# Antibody Fv design against hydroxymyristoyl-ACP dehydratase

Target, hydroxymyristoyl-ACP dehydratase from a Gammaproteobacteria bacterium (residues unprefixed): MVNDSVNLRVAVSHPCFPGHFPGNPIVPGVVILDMVTENILARYPGCRISGFPKVKFLSPLSPDIEFLLTWEERPDGDIDFYCDTENLRLVQGRIRLDKTR

Starting Fv (heavy chain H: and light chain L:, each numbered sequentially): VH: EVQLQESGPSLVKPSQTLSLTCSVTGDPIAVKHLSWIRKFPGNKLEYMGYIEGNGSTKYHPSLKSRISITRDTSKNQHYLQLSSVTTEDTATYYCANLRRGYWGEGTLVTVSA VL: DIVLTQSPATLSVTPGDSVSLSCRASQSVDNRLHWYQQKSHESPRLLIKYASIRESGIPSRFSGSGSGTDFTLSINSVETEDFGMYFCQQSQDQLSTFGGGTKLEIK

Folding the sequences together gives this model.
Amino acid sequence: MVNDSVNLRVAVSHPCFPGHFPGNPIVPGVVILDMVTENILARYPGCRISGFPKVKFLSPLSPDIEFLLTWEERPDGDIDFYCDTENLRLVQGRIRLDKTR
Amino acid sequence: EVQLQESGPSLVKPSQTLSLTCSVTGDPIAVKHLSWIRKFPGNKLEYMGYIEGNGSTKYHPSLKSRISITRDTSKNQHYLQLSSVTTEDTATYYCANLRRGYWGEGTLVTVSA
Amino acid sequence: DIVLTQSPATLSVTPGDSVSLSCRASQSVDNRLHWYQQKSHESPRLLIKYASIRESGIPSRFSGSGSGTDFTLSINSVETEDFGMYFCQQSQDQLSTFGGGTKLEIK
Repeated sequence: MVNDSVNLRVAVSHPCFPGHFPGNPIVPGVVILDMVTENILARYPGCRISGFPKVKFLSPLSPDIEFLLTWEERPDGDIDFYCDTENLRLVQGRIRLDKTR
Repeated sequence: EVQLQESGPSLVKPSQTLSLTCSVTGDPIAVKHLSWIRKFPGNKLEYMGYIEGNGSTKYHPSLKSRISITRDTSKNQHYLQLSSVTTEDTATYYCANLRRGYWGEGTLVTVSA
Repeated sequence: DIVLTQSPATLSVTPGDSVSLSCRASQSVDNRLHWYQQKSHESPRLLIKYASIRESGIPSRFSGSGSGTDFTLSINSVETEDFGMYFCQQSQDQLSTFGGGTKLEIK
């Protein structure tokens, strides 16, 4: 079983920031989840995300703030994941994987 | 590759202000978020505070009246100021990005008359 | 503040021995417990993050376990380069705290 991590950030130039929000850019939660799924699925070829049994957004993420994605497999095959800056947890949750085809 | 380097005086007199610079080379992400940690004689580590990428700071409550953490992004430098020092502030001072495991080499500052 | 209590304070071993270092937190830190090594005249080196994730470049003889309040760093077959200080750090709070350290020394 491989536990792993990857450093991520959303550049201030990212197209999600116009409209989110004038004078106070915040990364939308869906953008964070898209990054989480892309990076985790790169380690599970032949799988797809069939759901998010739970997701909890705990702190907002600003542009150019680096965070760490960590994850671990559960005995049932779901993936627990965590996104943290050095001082705050941003989001934690669980992903359900299914085989494609 | 990221490198962190502390610089400043190694000897400071009591009641003066301790001023240190952390110079950052490499990854601009490390420049944006930085913590200051000090190691006392006897190997006790104390997390002093941090500055985030957006400029927000947070300081240990025991230091809050005496500490200032700032940065100059155009120079890739972070600064620590600790006012009204006493001999109990004698320590090795580090700048660090803990999440990446990047630490400066540390600089010993002795507070002595 | 969350207090981290490390034990033992000193651990004297012969190269080839396997050892376990303990870190106990005064309240739950979930998995936000990290381990560092610091050799004489060097900066701390991150070994294990989030209780059990080995940092890139760290030898596989280092492993971490635990959650909540009780955590262990294990070194399987200690090598001469492993002697030095070991600290745990919690990041459950915005302001981290560190344990008092364990000194690993040659017998």

All structures and outcomes here are computational predictions, and none is a laboratory measurement.

## Round 1: L:R32K

The CDR-L1 substitution L:R32K is expected to reduce affinity. L:Arg32 lies against Arg89 despite their like charges, and the lysine variant cannot be placed reliably on the target. Arginine's flat guanidinium group can stack on another arginine, which lysine may be unable to reproduce.

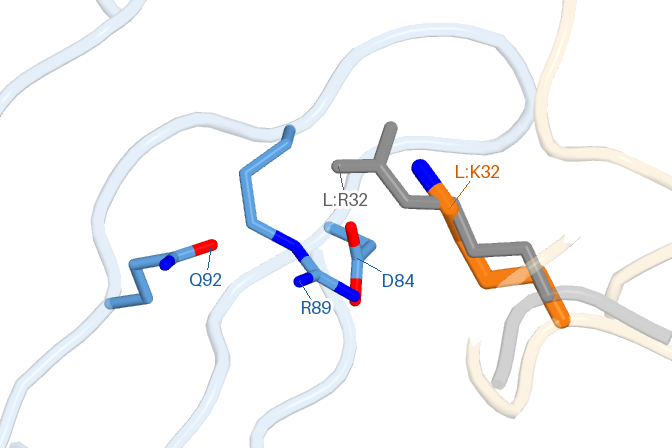
L:R32K with Asp84, Arg89 and Gln92, showing the old side chain in gray, the new one in orange and target residues in blue. These views use one predicted model apiece and draw its polar contacts as dashes; only those that persist from model to model count as bonds in the text.

## Round 2: L:N31L

L:N31L, also in CDR-L1, comes out behind in the prediction. L:Asn31 hydrogen-bonds to Arg89, whereas with leucine the binding mode is uncertain. A purely nonpolar side chain may be ill suited to this charged neighborhood.

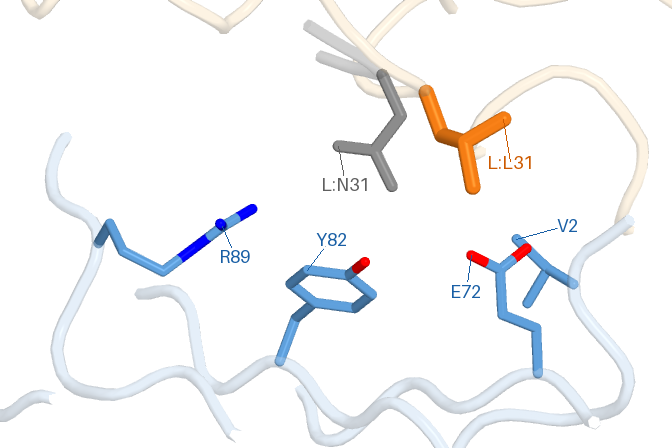
L:N31L with Val2, Glu72, Tyr82 and Arg89.

## Round 3: L:K49T

The framework substitution L:K49T is predicted to destabilize the complex. L:Lys49 hydrogen-bonds to Ser5 and rests against Leu68. The variant has no dependable modelled orientation, but threonine is probably too short to serve both partners.

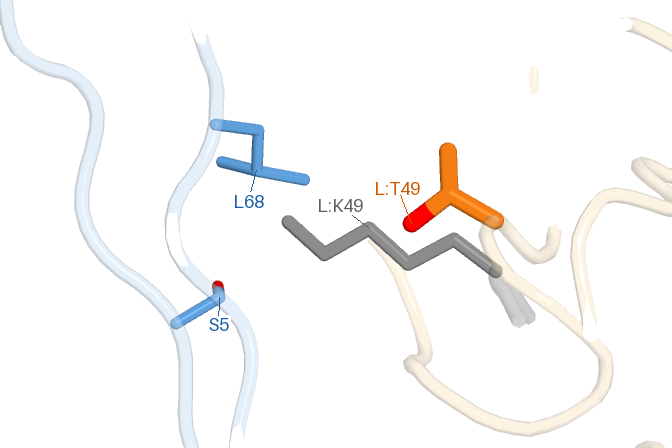
L:K49T with Ser5 and Leu68.

## Round 4: H:N54T

H:N54T, in CDR-H2, is expected to enhance affinity and gives the new running best. H:Asn54 only grazes Ser62 and Ile65, while threonine settles against Ile65, plausibly helped by its methyl group. Contacts around Glu86 also rearrange: it gains a hydrogen bond from H:Asn97 and a salt bridge with H:Arg99, but loses its bonds to H:Ser35 and the H:Leu98 backbone, along with its packing against H:Leu98.

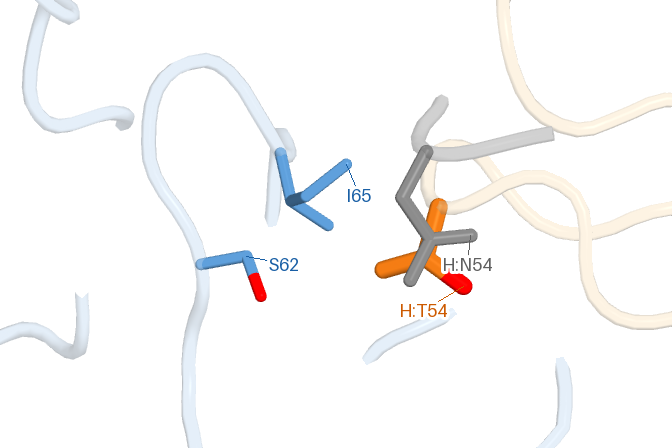
H:N54T with Ser62 and Ile65.

## Round 5: H:L98D

With H:L98D in CDR-H3, the design falls far behind in the prediction. H:Leu98 has only marginal contact with Glu86 in the running best, and the variant yields no trustworthy arrangement. A carboxylate introduced near Glu86 may repel it.

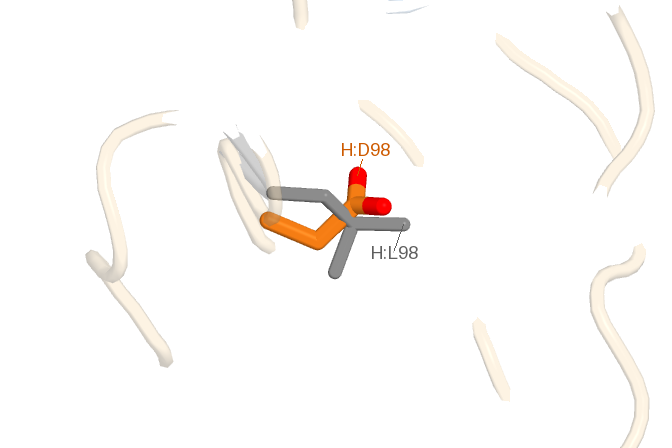
H:L98D laid onto the earlier design's pose, with no target residue near enough to draw.

## Round 6: H:G53V

The CDR-H2 substitution H:G53V is predicted to destabilize the complex severely. H:Gly53 just brushes Ile65, and with valine the docking becomes uncertain. The loop may need glycine's backbone freedom, or there may be no room for a branched side chain.

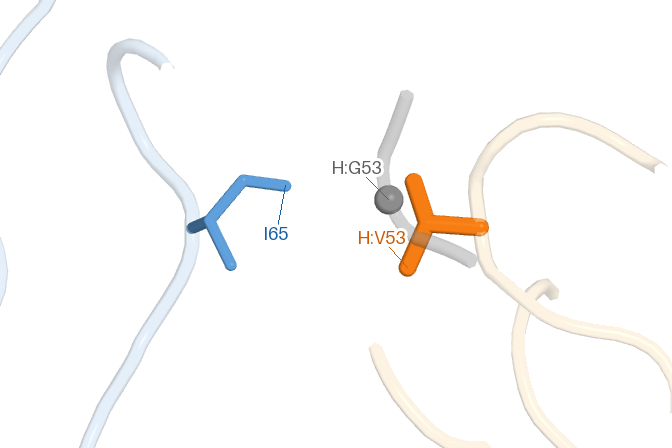
H:G53V with Ile65.

## Round 7: H:G53I

H:G53I is expected to reduce affinity sharply. The light touch of H:Gly53 on Ile65 again gives way to an unresolved binding mode. Both β-branched replacements fit the inference that this position needs to stay small or flexible.

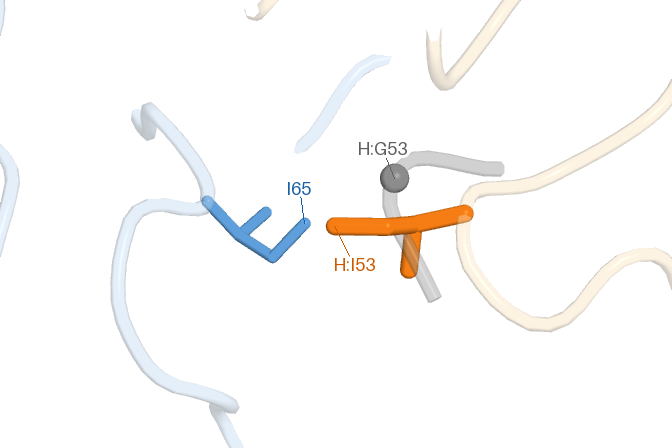
H:G53I with Ile65.

## Round 8: H:R99L

H:R99L, in CDR-H3, comes out ahead in the prediction and is carried forward. H:Arg99 hydrogen-bonds to Asn7, forms salt bridges with Glu66 and Glu86, and lies across Glu66, Phe67, Leu68, Thr85 and Glu86. Leucine gives up those side-chain bonds, keeps the packing, and bonds to Glu86 through its backbone.

Glu86 also exchanges its hydrogen bond with H:Asn97 for bonds to H:Ser35, H:Tyr47 and the H:Leu98 backbone. Nonpolar fit beside Phe67 and Leu68 thus appears to matter more than charge, perhaps because burying arginine carries a desolvation cost.

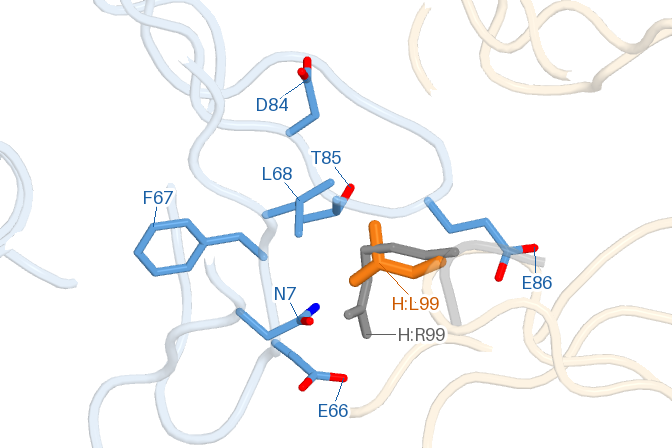
H:R99L with Asn7, Glu66, Phe67, Leu68, Asp84, Thr85 and Glu86.

## Round 9: H:Y50W

Affinity is expected to drop with H:Y50W in CDR-H2. Tryptophan lies against Asn87 as H:Tyr50 does, and H:His33 gains a hydrogen bond to Glu86. However, L:Tyr50 loses its bond to Asp84 and L:Gln94 its packing against Asn87, suggesting that the larger ring disturbs the light chain's fit.

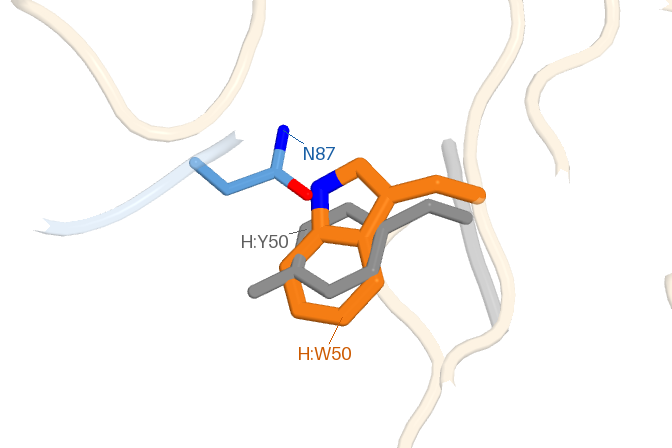
H:Y50W with Asn87.

## Round 10: L:I53L

The CDR-L2 substitution L:I53L is predicted to stabilize the complex and joins the running best. L:Ile53 contacts Asn3 and Thr70, whereas leucine lies along Val2, Asp4 and Ser5. L:Tyr50 now meets Val2, and L:Ser52 hydrogen-bonds to the Val2 backbone. A closer fit to the target's N-terminus seems to outweigh losing the L:Asn31 bond to Arg89 and the L:Tyr50 packing against Asp84.

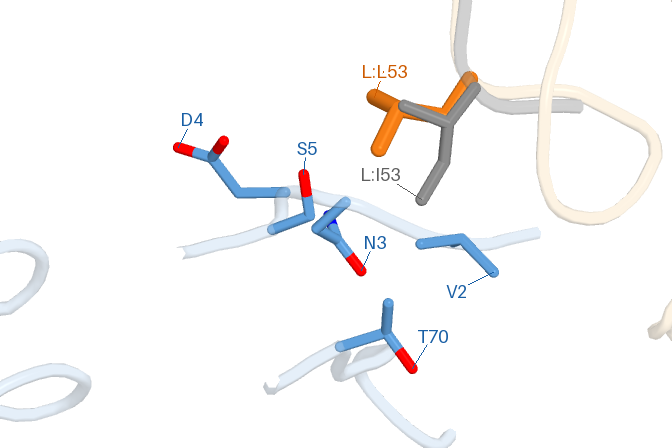
L:I53L with Val2, Asn3, Asp4, Ser5 and Thr70.

## Round 11: L:N31R

L:N31R leaves predicted affinity about the same and is not kept. L:Asn31 by now only skims Val2, Glu72 and Arg89. Arginine reaches Val2 and Glu72 and forms a salt bridge with the latter, a gain possibly offset by desolvation or by the nearby charge of Arg89.

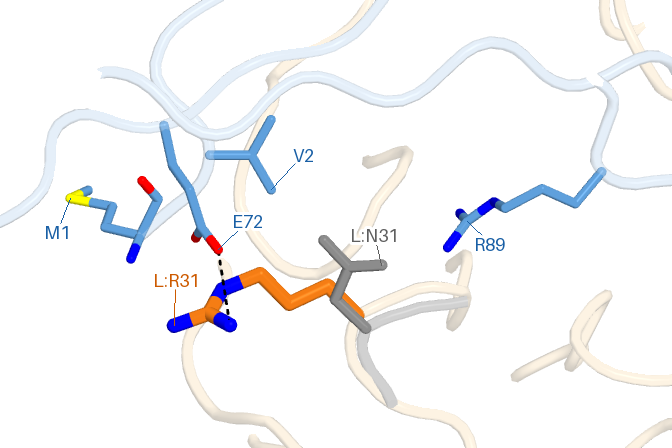
L:N31R with Met1, Val2, Glu72 and Arg89.

## Round 12: L:Q92Y

The prediction is essentially unchanged by L:Q92Y in CDR-L3, so the running best stands. Neither glutamine nor tyrosine makes lasting contact with the target, which probably explains the indifference.

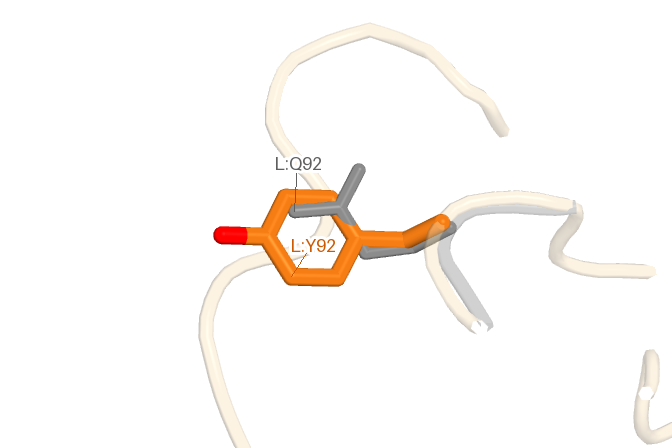
L:Q92Y, with no target residue near enough to draw.

## Round 13: L:R32Y

L:R32Y comes out far behind in the prediction. In the running best, L:Arg32 forms a salt bridge with Asp84 while sitting near Arg89. Tyrosine hydrogen-bonds to Asp84 and leans on Arg89, but the ion pair disappears, as does the packing of L:Tyr50 against Val2 and L:Leu53 against Ser5. Since lysine also fell behind, the site seems to favor arginine's geometry as well as its charge.

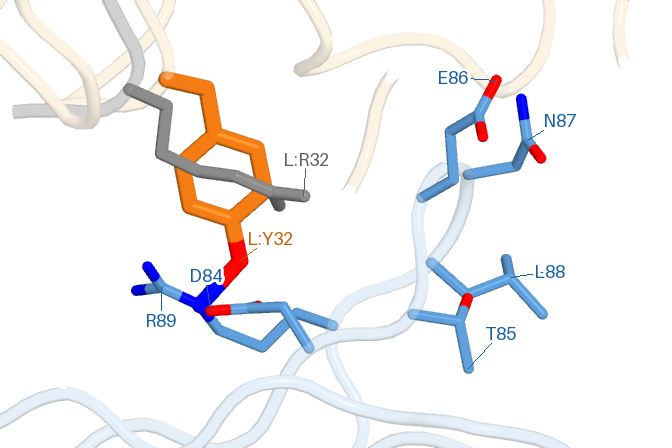
L:R32Y with Asp84, Thr85, Glu86, Asn87, Leu88 and Arg89.

## Round 14: H:Y50F

H:Y50F is predicted to destabilize the complex. The ring still rests against Asn87, and L:Tyr50 regains packing against Asp84, but it leaves Val2, and H:Leu99 leaves Thr85. The missing hydroxyl had no evident bond to the target, so the local contacts do not explain the result.

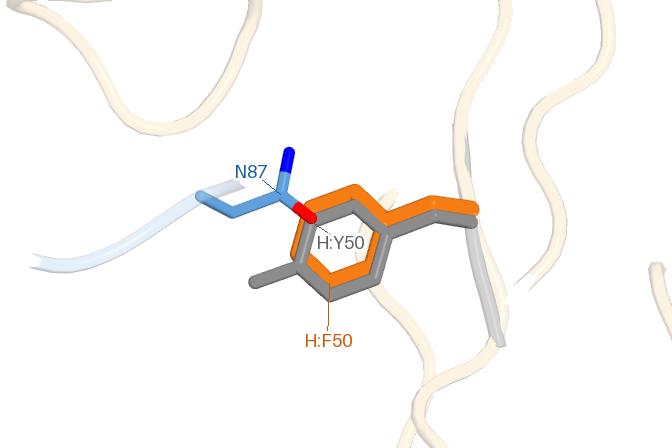
H:Y50F with Asn87.

## Round 15: H:Y50S

H:Y50S is expected to reduce affinity. Serine scarcely reaches Asn87, which also loses its packing against L:Gln94, and the H:Tyr47 bond to Glu86 and the L:Tyr50 contact with Val2 disappear. New pairings of H:His33 with Glu86, L:Asn31 with Arg89 and L:Tyr50 with Asp84 apparently do not compensate. All three replacements suggest that tyrosine's particular size and polarity suit this site.

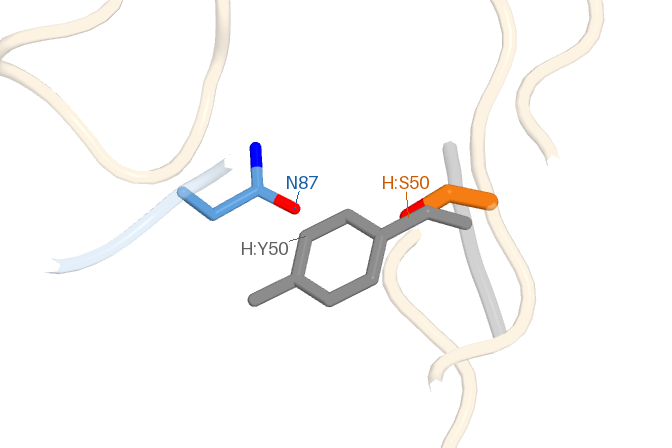
H:Y50S with Asn87.

## Round 16: H:L34G

H:L34G, in CDR-H1, is predicted to stabilize the complex and is carried forward. Neither leucine nor glycine has persistent contact with the target, but nearby H:Lys32 now lies against Asp64. The effect is presumably indirect, perhaps a shift of the loop once the leucine side chain is gone.

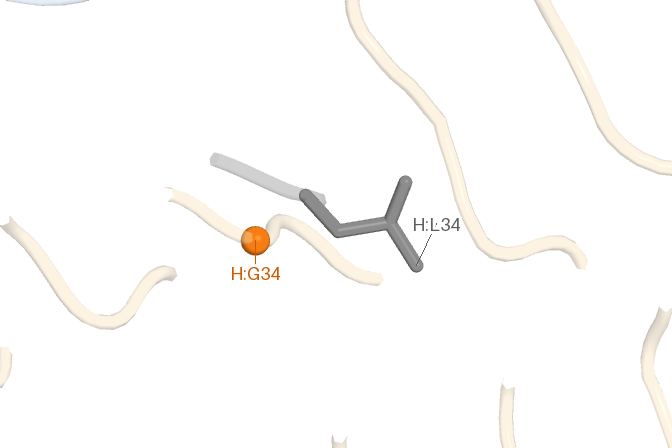
H:L34G, with no target residue near enough to draw.

## Round 17: L:Q94E

The CDR-L3 substitution L:Q94E makes little difference to expected affinity and is not retained. Like L:Gln94, glutamate bonds to Asn87 through its backbone and contacts Leu88, although packing against Asn87 is lost. A backbone bond needs no particular side chain, which may explain the tolerance.

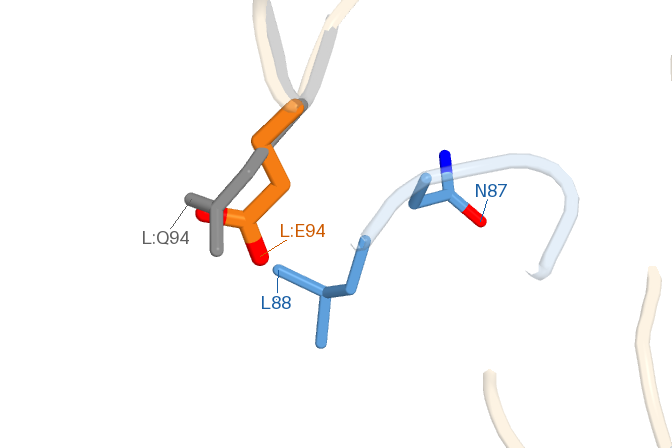
L:Q94E with Asn87 and Leu88.

## Round 18: L:Y50L

L:Y50L, in CDR-L2, comes out behind in the prediction. L:Tyr50 covers Val2, Leu68 and Thr70 and hydrogen-bonds to Asp84. Leucine keeps only Val2 and Thr70, and L:Leu53 parts from Asp4 and Ser5. This site appears to use both the broad ring and its hydroxyl.

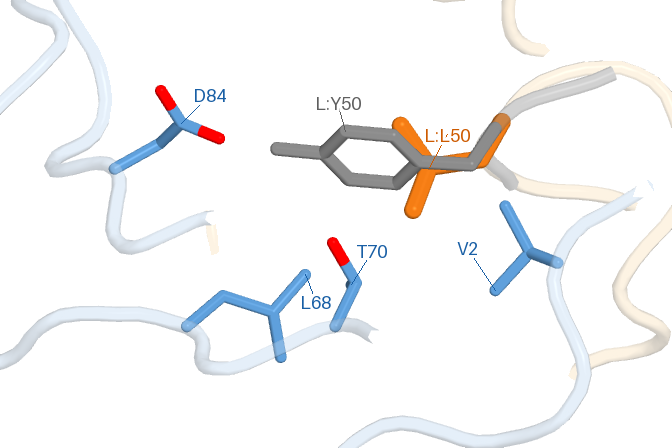
L:Y50L with Val2, Leu68, Thr70 and Asp84.

## Final design

The overall best carries H:L34G, H:N54T, H:R99L and L:I53L. It comes out far ahead of the starting Fv in the prediction, with a confidently modelled interface.

Final sequence: VH: EVQLQESGPSLVKPSQTLSLTCSVTGDPIAVKHGSWIRKFPGNKLEYMGYIEGTGSTKYHPSLKSRISITRDTSKNQHYLQLSSVTTEDTATYYCANLLRGYWGEGTLVTVSA VL: DIVLTQSPATLSVTPGDSVSLSCRASQSVDNRLHWYQQKSHESPRLLIKYASLRESGIPSRFSGSGSGTDFTLSINSVETEDFGMYFCQQSQDQLSTFGGGTKLEIK

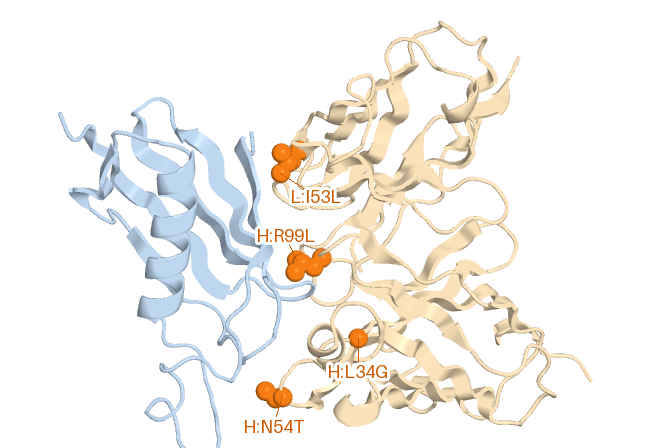
The final complex, with the target in pale blue, the binder in pale orange and side chains that differ from the start as orange spheres.

## What the predictions favor

The modelled interface centers on the target's Asp84 to Arg89 segment and the neighboring Glu66 to Leu68 stretch. The predictions favor neutral hydrogen-bond donors around Glu86, supplied by H:Ser35, H:Tyr47 and the H:Leu98 backbone. Asn87 bonds to H:His33, H:Tyr47 and the L:Gln94 backbone, and prefers the ring of H:Tyr50 beside it. Leucine is favored over arginine at H:99, against Phe67 and Leu68, while H:Arg100 pairs with Glu66. Asp84 is best served by L:Arg32 and L:Tyr50.

At the edges, the predictions favor L:Leu53 and L:Lys49 along the target's N-terminus, H:Thr54 against Ile65, and H:Gly34, which accompanies H:Lys32 meeting Asp64. H:Asp27 and H:Ile29 engage Arg9, although neither was varied.

The predictions argue against aspartate at H:98, β-branched residues at H:53, leucine at L:31, threonine at L:49, and the tested replacements of L:Arg32 or either Tyr50. An added peripheral salt bridge, or a ring that does not reach the target, brings no expected gain in affinity.